The binder covered a helical face of methionine synthase, where exposed hydrophobic side chains and small glycines lay among charged residues. It was a 67-residue minibinder that laid two helices across this surface. All structures and binding outcomes described here were computed, not measured.

Target sequence: MFEKLVEFIANLQEEEAIMTAKQLLDGGTDPITILELCKEATDLVGKRFERGEYFIPDLLMSGEILRQISELVKSNLEKDVETTYIGKVVIGTVEGDLHDIGKNIVTFLMEANGFQVFDLGIDVPPQKFIDKIKEVKPDIVGMSALLTVAFEAMKATVDAIKEAGLREQVKIIIGGAPTNEEVAKYVGADAYAKDAQQGVRLAKEWI

Starting binder, the initial running best: SYQQAINLFEDIKGMLLRLLDLAVRQLRAQGDGPDIQAQIRIVQDFAARFSAAYDDDIEAARRRKNR

In silico complex, binder last:
């Protein structure tokens, strides 16, 4: 279909060109690839015009086709940012912990990898996690802590989620410098992540 | 990336605008009668509309890049 798009544009087949670009974009083709094909076709049209094979009406038609395809690409670029999430994450620093820096890095990397992140902030009580889980129905719940005293708050939050009947709806990841696999087991989480990259990888595996 | 999209929009815009400018120059070389003048206006109007449309696309891509 890539070669066909170039041919349809360069041969001035308007309906076929627009339909093919639409099908490629709807099928998940990178908008950059569509623009590269448009550039290739424009080069062909230019050569045909300079050789006297195409005339002014041919240039105007090619420009109209290119304008319509560029609009499809623009719309696709805008859509990717707001409406095509691969999953939903609720994240917060548990009650009694006011550290925010590691959580912000995780939020950034999750968003960069296509997740919609609902950040509850710091010092988050269990009920706030529960309310947000009910509201947005996330795939992943992330809890962070930088203080070992916060491990009991993590456990209390997981226990509260379970008591609300929501535990089986979500995968729970814990993070933060003092956490490890043993802490994850103690609090009842599904995994611990040693860094933000591992958190993203685990989240992708579960969805 | 959005920067790649910006570069490609700019490239396509520049390539077609160059061809449209060449077309206007070819028309002027043929003469200055009312038919030639009408064709020049058609090409120049199209170039303005095409440029405006691509500038909107470039700006949209730039806005997404900066977000």
């Amino acid at each position: 279909m890539f070669e066909k798009l170039v041919e349809f544009i360069a041969n001035l087949q308007e309906e076929e060109a627009i339909m093919t670009a639409k099908q490629l974009l709807d099928g998940g083709t990178d908008p950059i690839t569509i623009l590269e094909l448009c550039k290739e076709a424009t080069d062909l049209v230019g050569k045909r015009f300079e050789r006297g094979e195409y005339f002014i009406p041919d240039l105007l038609m090619s420009g109209e086709i290119l304008r319509q395809i560029s609009e499809l690409v623009k719309s696709n670029l805008e859509k990717d940012v707001e409406t095509t999430y691969i999953g939903k994450v609720v994240i917060g620093t548990v009650e009694g912990d006011l550290h925010d820096i590691g959580k912000n890095i995780v939020t950034f990397l999750m968003e960069a990898n296509g997740f919609q992140v609902f950040d509850l902030g710091i010092d988050v009580p269990p009920q706030k996690f529960i309310d947000k889980i009910k509201e947005v129905k996330p795939d992943i719940v992330g809890m962070s802590a930088l203080l070992t005293v916060a491990f009991e708050a993590m456990k209390a939050t997981v226990d509260a989620i379970k008591e609300a009947g929501l535990r089986e709806q979500v995968k729970i990841i814990i993070g933060g410098a003092p956490t490890n696999e043993e802490v994850a087991k103690y609090v009842g989480a599904d995994a611990y992540a040693k860094d933000a990259q591992q958190g993203v990888r685990l989240a992708k595996e579960w969805i | 990336s959005y920067q790649q999209a910006i570069n490609l929009f700019e490239d396509i815009k520049g390539m077609l605008l160059r061809l449209l400018d060449l077309a206007v120059r070819q028309l002027r070389a043929q003469g200055d009668g009312p038919d030639i003048q009408a064709q020049i206006r058609i090409v120049q109007d199209f170039a303005a509309r095409f440029s405006a449309a691509y500038d909107d696309d470039i700006e949209a891509a730039r806005r997404r890049k900066n977000r």

## Variant 1: Leu8 and Ala23

The edits were leucine 8 to histidine and alanine 23 to methionine, both in the binder's first helix. Leu8 had touched target Leu35 and Glu36, and Ala23 target Phe49 and Ile56. The variant behaved in prediction as a severely compromised binder and was dropped. No reliable complex emerged; lost hydrophobic contact or crowding may have been responsible.

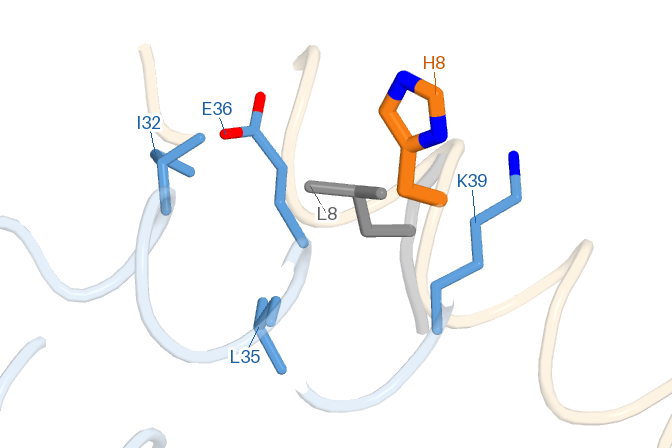
Leucine 8 (gray) to histidine (orange), overlaid on the earlier pose near target Leu35 and Glu36 (blue). In every panel, a dashed line is a polar contact in that particular model; the text counts only contacts that most of the models share.

## Variant 2: Leu19 and Arg67

Leucine 19 to phenylalanine altered a residue lying against target Gly46, Glu50 and Leu59, while arginine 67 to tyrosine replaced the binder's terminal residue, salt-bridged to target Glu82. The predicted outcome was no real change in binding, and neither edit was kept. Phe19 retained the same neighbours and Tyr67 found no stable partner, suggesting that the bridge mattered little.

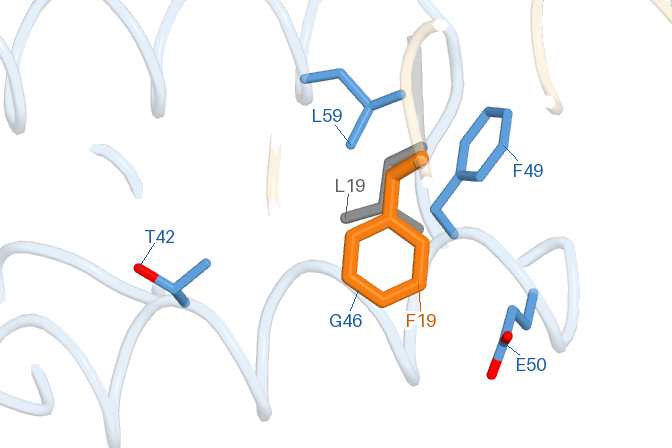
Leucine 19 to phenylalanine, near target Gly46, Glu50 and Leu59.

## Variant 3: Leu8 and Leu20

Leucine 8 to lysine, beside target Leu35 and Glu36, accompanied leucine 20 to phenylalanine, beside target Leu59. With both edits, the binder was expected to suffer a large loss of binding, and they were discarded. It could not be placed reliably, perhaps because a charge or a bulky ring suited these leucine sites poorly.

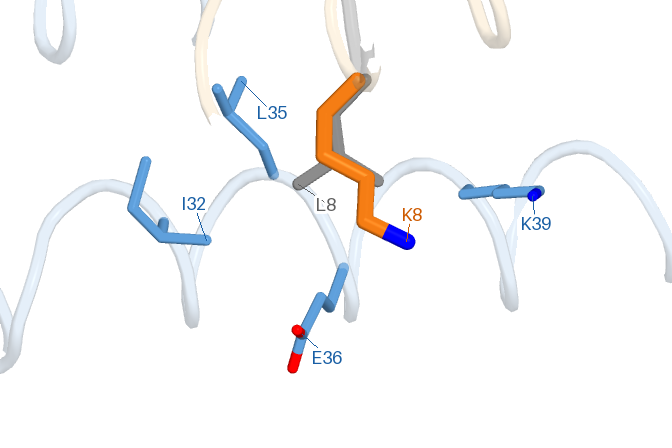
Leucine 8 to lysine, near target Leu35, Glu36 and Lys39.

## Variant 4: Ile12 and Ile42

This variant combined isoleucine 12 to phenylalanine with isoleucine 42 to valine. Ile12 had nestled against target Leu35, Cys38 and Lys39, whereas Ile42, in the second helix, only grazed target Leu60. Computed affinity fell far below that of the running best, which stood. No dependable complex was obtained. An oversized ring at position 12 was a plausible cause, though not an isolated one.

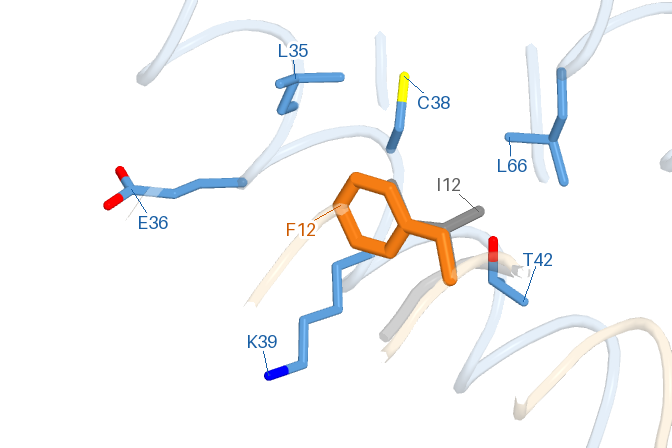
Isoleucine 12 to phenylalanine, overlaid on the earlier pose near target Leu35, Cys38 and Lys39.

## Variant 5: Phe50

Phenylalanine 50 to leucine changed a second-helix residue resting on target Gly63 and Arg67. The prediction: a better binder, which became the running best. Leu50 touched only target Arg67, but binder Leu16 now reached target Thr42 and Leu66, and binder Tyr54 replaced Asp57 in hydrogen bonding to target Ser70. The smaller side chain probably let the helices settle differently, outweighing the loss of contacts such as binder Arg18's salt bridge to target Glu50.

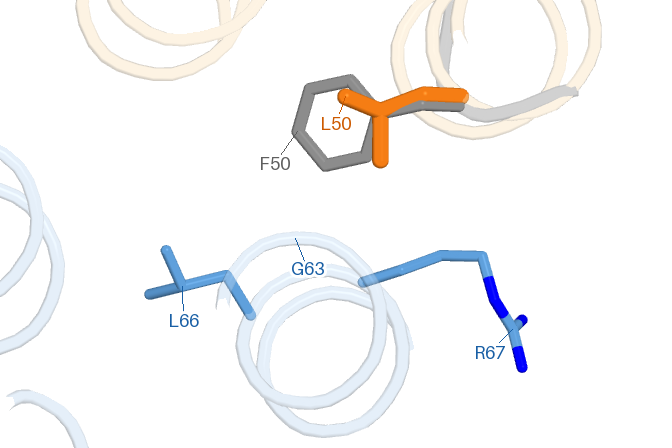
Phenylalanine 50 to leucine, near target Gly63, Leu66 and Arg67.

## Variant 6: Phe9 and Lys13

The edits were phenylalanine 9 to leucine and lysine 13 to glutamine. Phe9 had spanned target Leu35, Ser70 and Val73; Lys13 had no lasting target contact. The modelled variant behaved as a much weaker binder and was rejected. Leu9 reached only target Leu35, Gln13 remained unengaged, and binder Tyr54 lost its hydrogen bond to target Ser70. Leucine's shorter reach may have mattered in this particular combination, but an indirect effect of Gln13 was also possible.

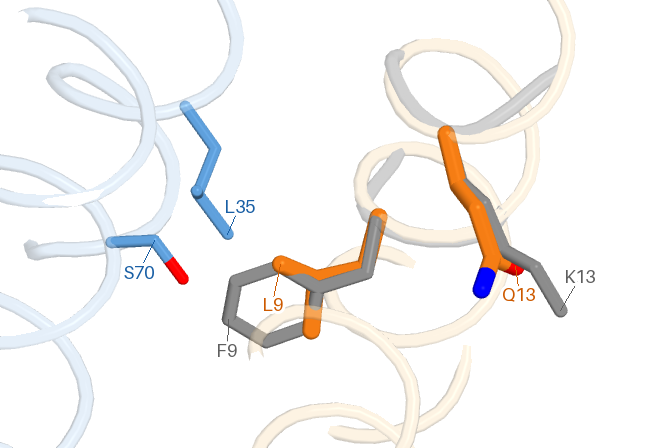
Phenylalanine 9 to leucine and lysine 13 to glutamine, with target Leu35 and Ser70 and the old binder overlaid on the new pose.

## Variant 7: Leu22, Phe46 and Arg67

Leucine 22 to methionine, phenylalanine 46 to arginine and arginine 67 to phenylalanine came together. On the target, the first site had touched Phe49, the second Leu60, Gly63 and Glu64, and the third, faintly, Val81. The computed outcome was a loss of binding, so none was retained. Met22 added target Glu50 and Phe67 stayed marginal, while Arg46 kept only target Leu60. A flexible, charged side chain probably covered the glycine patch less well than a flat ring.

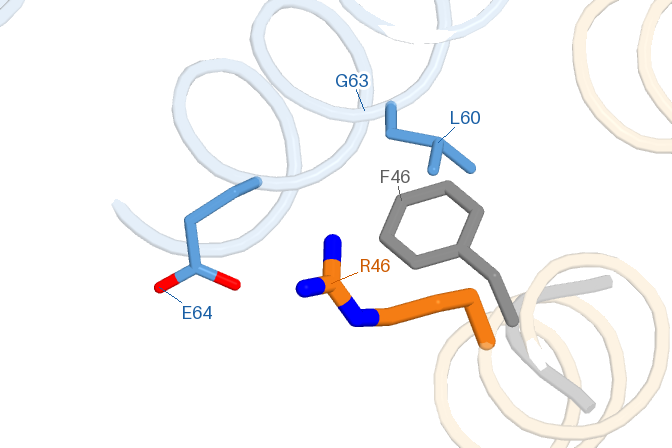
Phenylalanine 46 to arginine, near target Leu60, Gly63 and Glu64.

## Variant 8: Leu19, Phe46 and Tyr54

The edits were leucine 19 to tryptophan, phenylalanine 46 to lysine and tyrosine 54 to leucine. The first two sites had covered the patches around target Gly46 and Gly63, and Tyr54 had hydrogen bonded to target Ser70 and the Leu66 backbone. Taking on all three was predicted to weaken binding greatly, and the running best stood. The binder shifted: Trp19 kept its neighbours, Lys46 held only target Leu60, and Leu54 merely brushed target Ser70. Lost ring packing and hydrogen bonds may both have contributed.

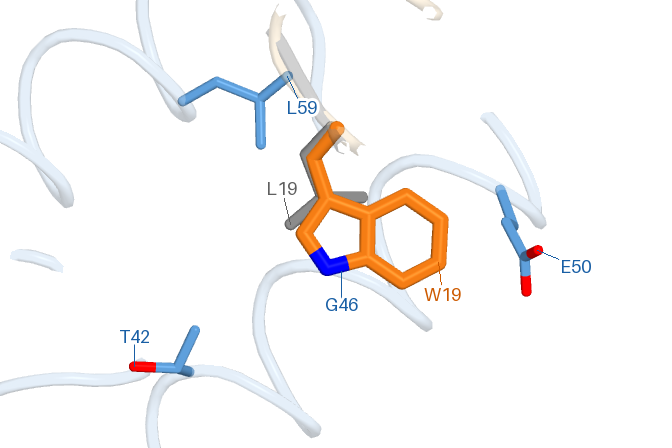
Leucine 19 to tryptophan, near target Gly46, Glu50 and Leu59, with the old binder overlaid on the new pose.

## Variant 9: Gln26

Glutamine 26 to arginine changed a first-helix residue leaning on target Phe49. Predicted affinity roughly matched the running best, and the edit was not kept. Arg26 hydrogen bonded to the backbone of target Phe49 and Glu50. Such bonds at an interface's rim may gain little because water competes for them.

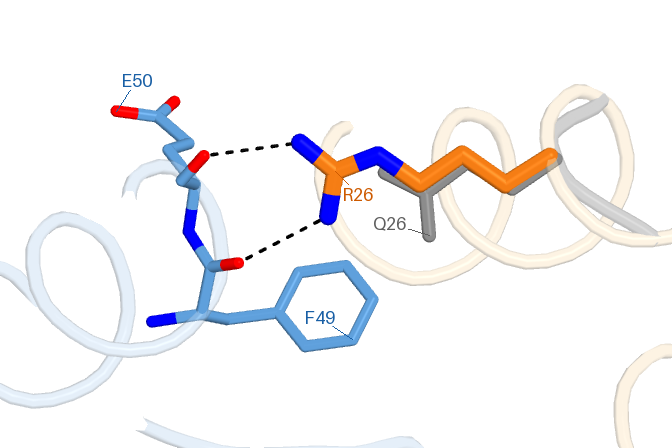
Glutamine 26 to arginine, near target Phe49 and Glu50.

## Variant 10: Ala5 and Ala53

Alanine 5 to valine was paired with alanine 53 to glycine. Ala5 had skimmed target Ile32, Leu35 and Leu77, and Ala53 had rested on target Arg67. The modelled result: a better binder, carried forward with both edits. Val5 packed against target Ile32 and Leu35, while target Arg67 gained a hydrogen bond from the Gly53 backbone and a salt bridge with binder Asp57. Either fuller hydrophobic packing or room for the arginine could have explained the gain.

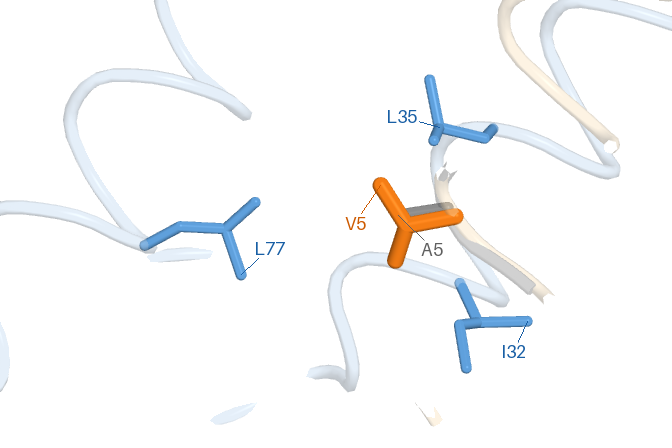
Alanine 5 to valine, near target Ile32, Leu35 and Leu77.

## Variant 11: Leu22

Leucine 22 to methionine, next to target Phe49, now appeared alone. The variant behaved in the model as about equivalent to the running best and was not adopted. Met22 added target Glu50, but binder Leu19 lost that contact and Ala23 lost target Phe49, apparently an even trade. This suggested that variant 7 had suffered from its other edits.

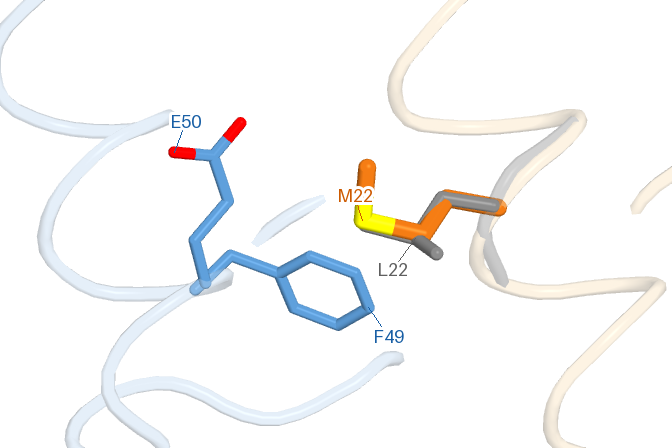
Leucine 22 to methionine, near target Phe49 and Glu50.

## Variant 12: Ser1, Ala23 and Asp57

The edits were serine 1 to methionine, alanine 23 to glutamate and aspartate 57 to threonine. Ser1 had grazed target Ile32, Ala23 had faced target Phe49 and Ile56, and Asp57 had paired with target Arg67 and touched Lys74. The predicted outcome was a large loss of binding, and all were dropped. With no trustworthy complex the cause remained uncertain, although burying glutamate against hydrophobic residues is usually costly.

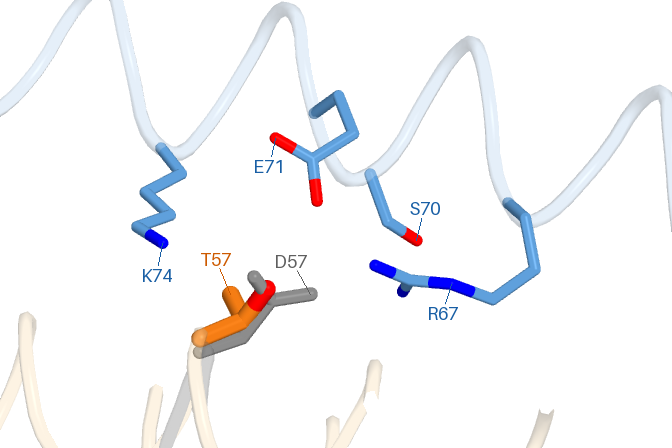
Aspartate 57 to threonine, overlaid on the earlier pose near target Arg67, Glu71 and Lys74.

## Variant 13: Phe9, Leu19 and Tyr54

Phenylalanine 9 to leucine returned with leucine 19 to isoleucine and tyrosine 54 to phenylalanine. On the target, these sites had respectively touched Leu35, Ser70 and Val73; Gly46, Glu50 and Leu59; and Arg67 and Ser70. Adopting the set was expected to leave binding about unchanged, and the running best remained. Leu9 again reached only target Leu35, but Ile19 exchanged target Glu50 for Phe49, Phe54 added packing against target Leu66, and binder Asp57 bonded to target Ser70 and Lys74. These contacts may have offset the missing ring.

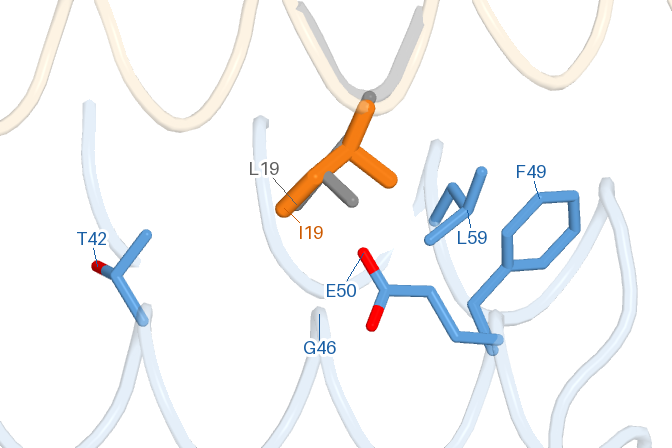
Leucine 19 to isoleucine, near target Gly46, Phe49 and Leu59.

## Variant 14: Val5, Asp57 and Arg64

The edits were valine 5 to alanine, aspartate 57 to methionine and arginine 64 to leucine. Val5 had touched target Ile32 and Leu35; Asp57, though salt-bridged, had sat near the like charge of target Glu71; and Arg64 had hydrogen bonded to the backbone of target Leu77. Computed affinity increased, making this the running best. Met57 lay along target Ser70, Glu71 and Lys74, and Leu64 along target Leu77, Glu78 and Val81, while Ala5 made only glancing contact. Relief of repulsion and broader nonpolar packing were likely, but inseparable, contributors.

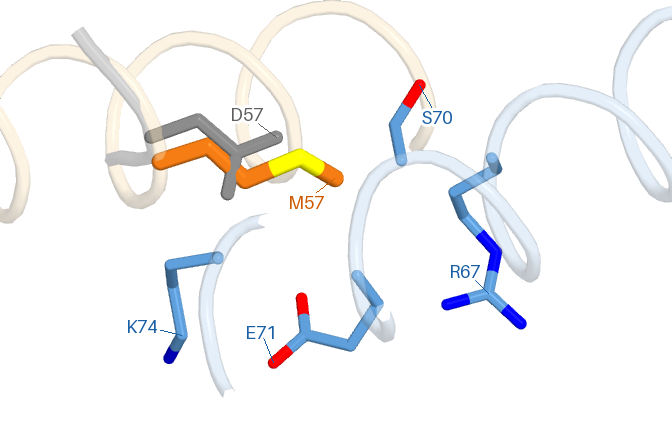
Aspartate 57 to methionine, near target Ser70, Glu71 and Lys74.

## Variant 15: Ala23, Val43 and Arg67

Alanine 23 to valine, facing target Phe49 and Ile56, joined valine 43 to isoleucine and arginine 67 to isoleucine, at sites that had scarcely reached target Ile56 and Val81, respectively. The prediction: a worse binder, not retained. Val23 kept its neighbours, Ile43 pressed on target Ile56 and Ile67 had no steady partner. Binder Leu19 and Phe46 lost target Glu50 and Glu64, respectively, perhaps because the added bulk eased the surfaces apart.

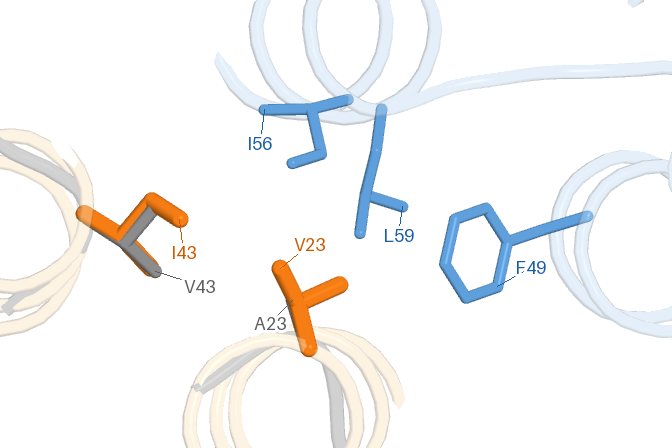
Alanine 23 to valine and valine 43 to isoleucine, near target Phe49, Ile56 and Leu59, with the old binder overlaid on the new pose.

## What the predictions favored

Variant 14 was the overall best, predicted to bind far better than the start. It carried phenylalanine 50 to leucine, alanine 53 to glycine, aspartate 57 to methionine and arginine 64 to leucine.

Final binder: SYQQAINLFEDIKGMLLRLLDLAVRQLRAQGDGPDIQAQIRIVQDFAARLSAGYDDMIEAARRLKNR

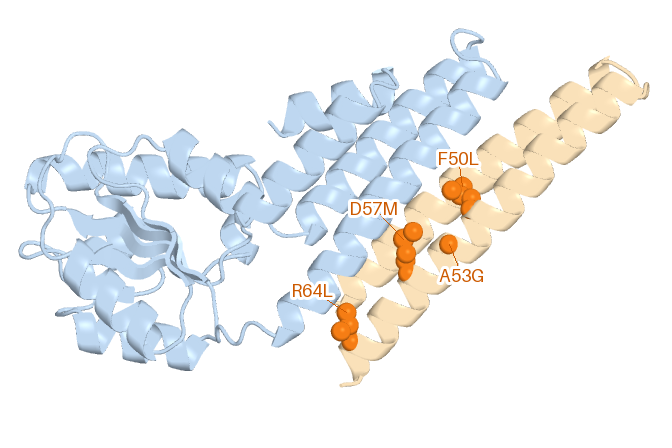
The final complex, with the target pale blue, the binder pale orange and side chains differing from the start as orange spheres.

The predictions favored a largely hydrophobic face with closely fitted side chains. In the binder's first helix, Leu8, Phe9 and Ile12 covered the region around target Leu35 and Lys39, Met15 and Leu16 met target Thr42, and Leu19, Leu20 and a small Ala23 covered target Phe49, Ile56 and Leu59. In the second, the preferred pattern was an aromatic ring at 46 and 54, leucine over phenylalanine at 50, and nonpolar side chains at 57 and 64, which can pack against the carbon stems of charged target residues. Only the gain from Leu50 was isolated.

The computed losses argued against polar or charged residues at binder positions 8, 23 and 46, and against extra bulk at 12, 20 and 23, although each came with other edits. Positions 19, 22 and 26 tolerated some variation, and extra hydrogen bonds at the rim brought no predicted benefit.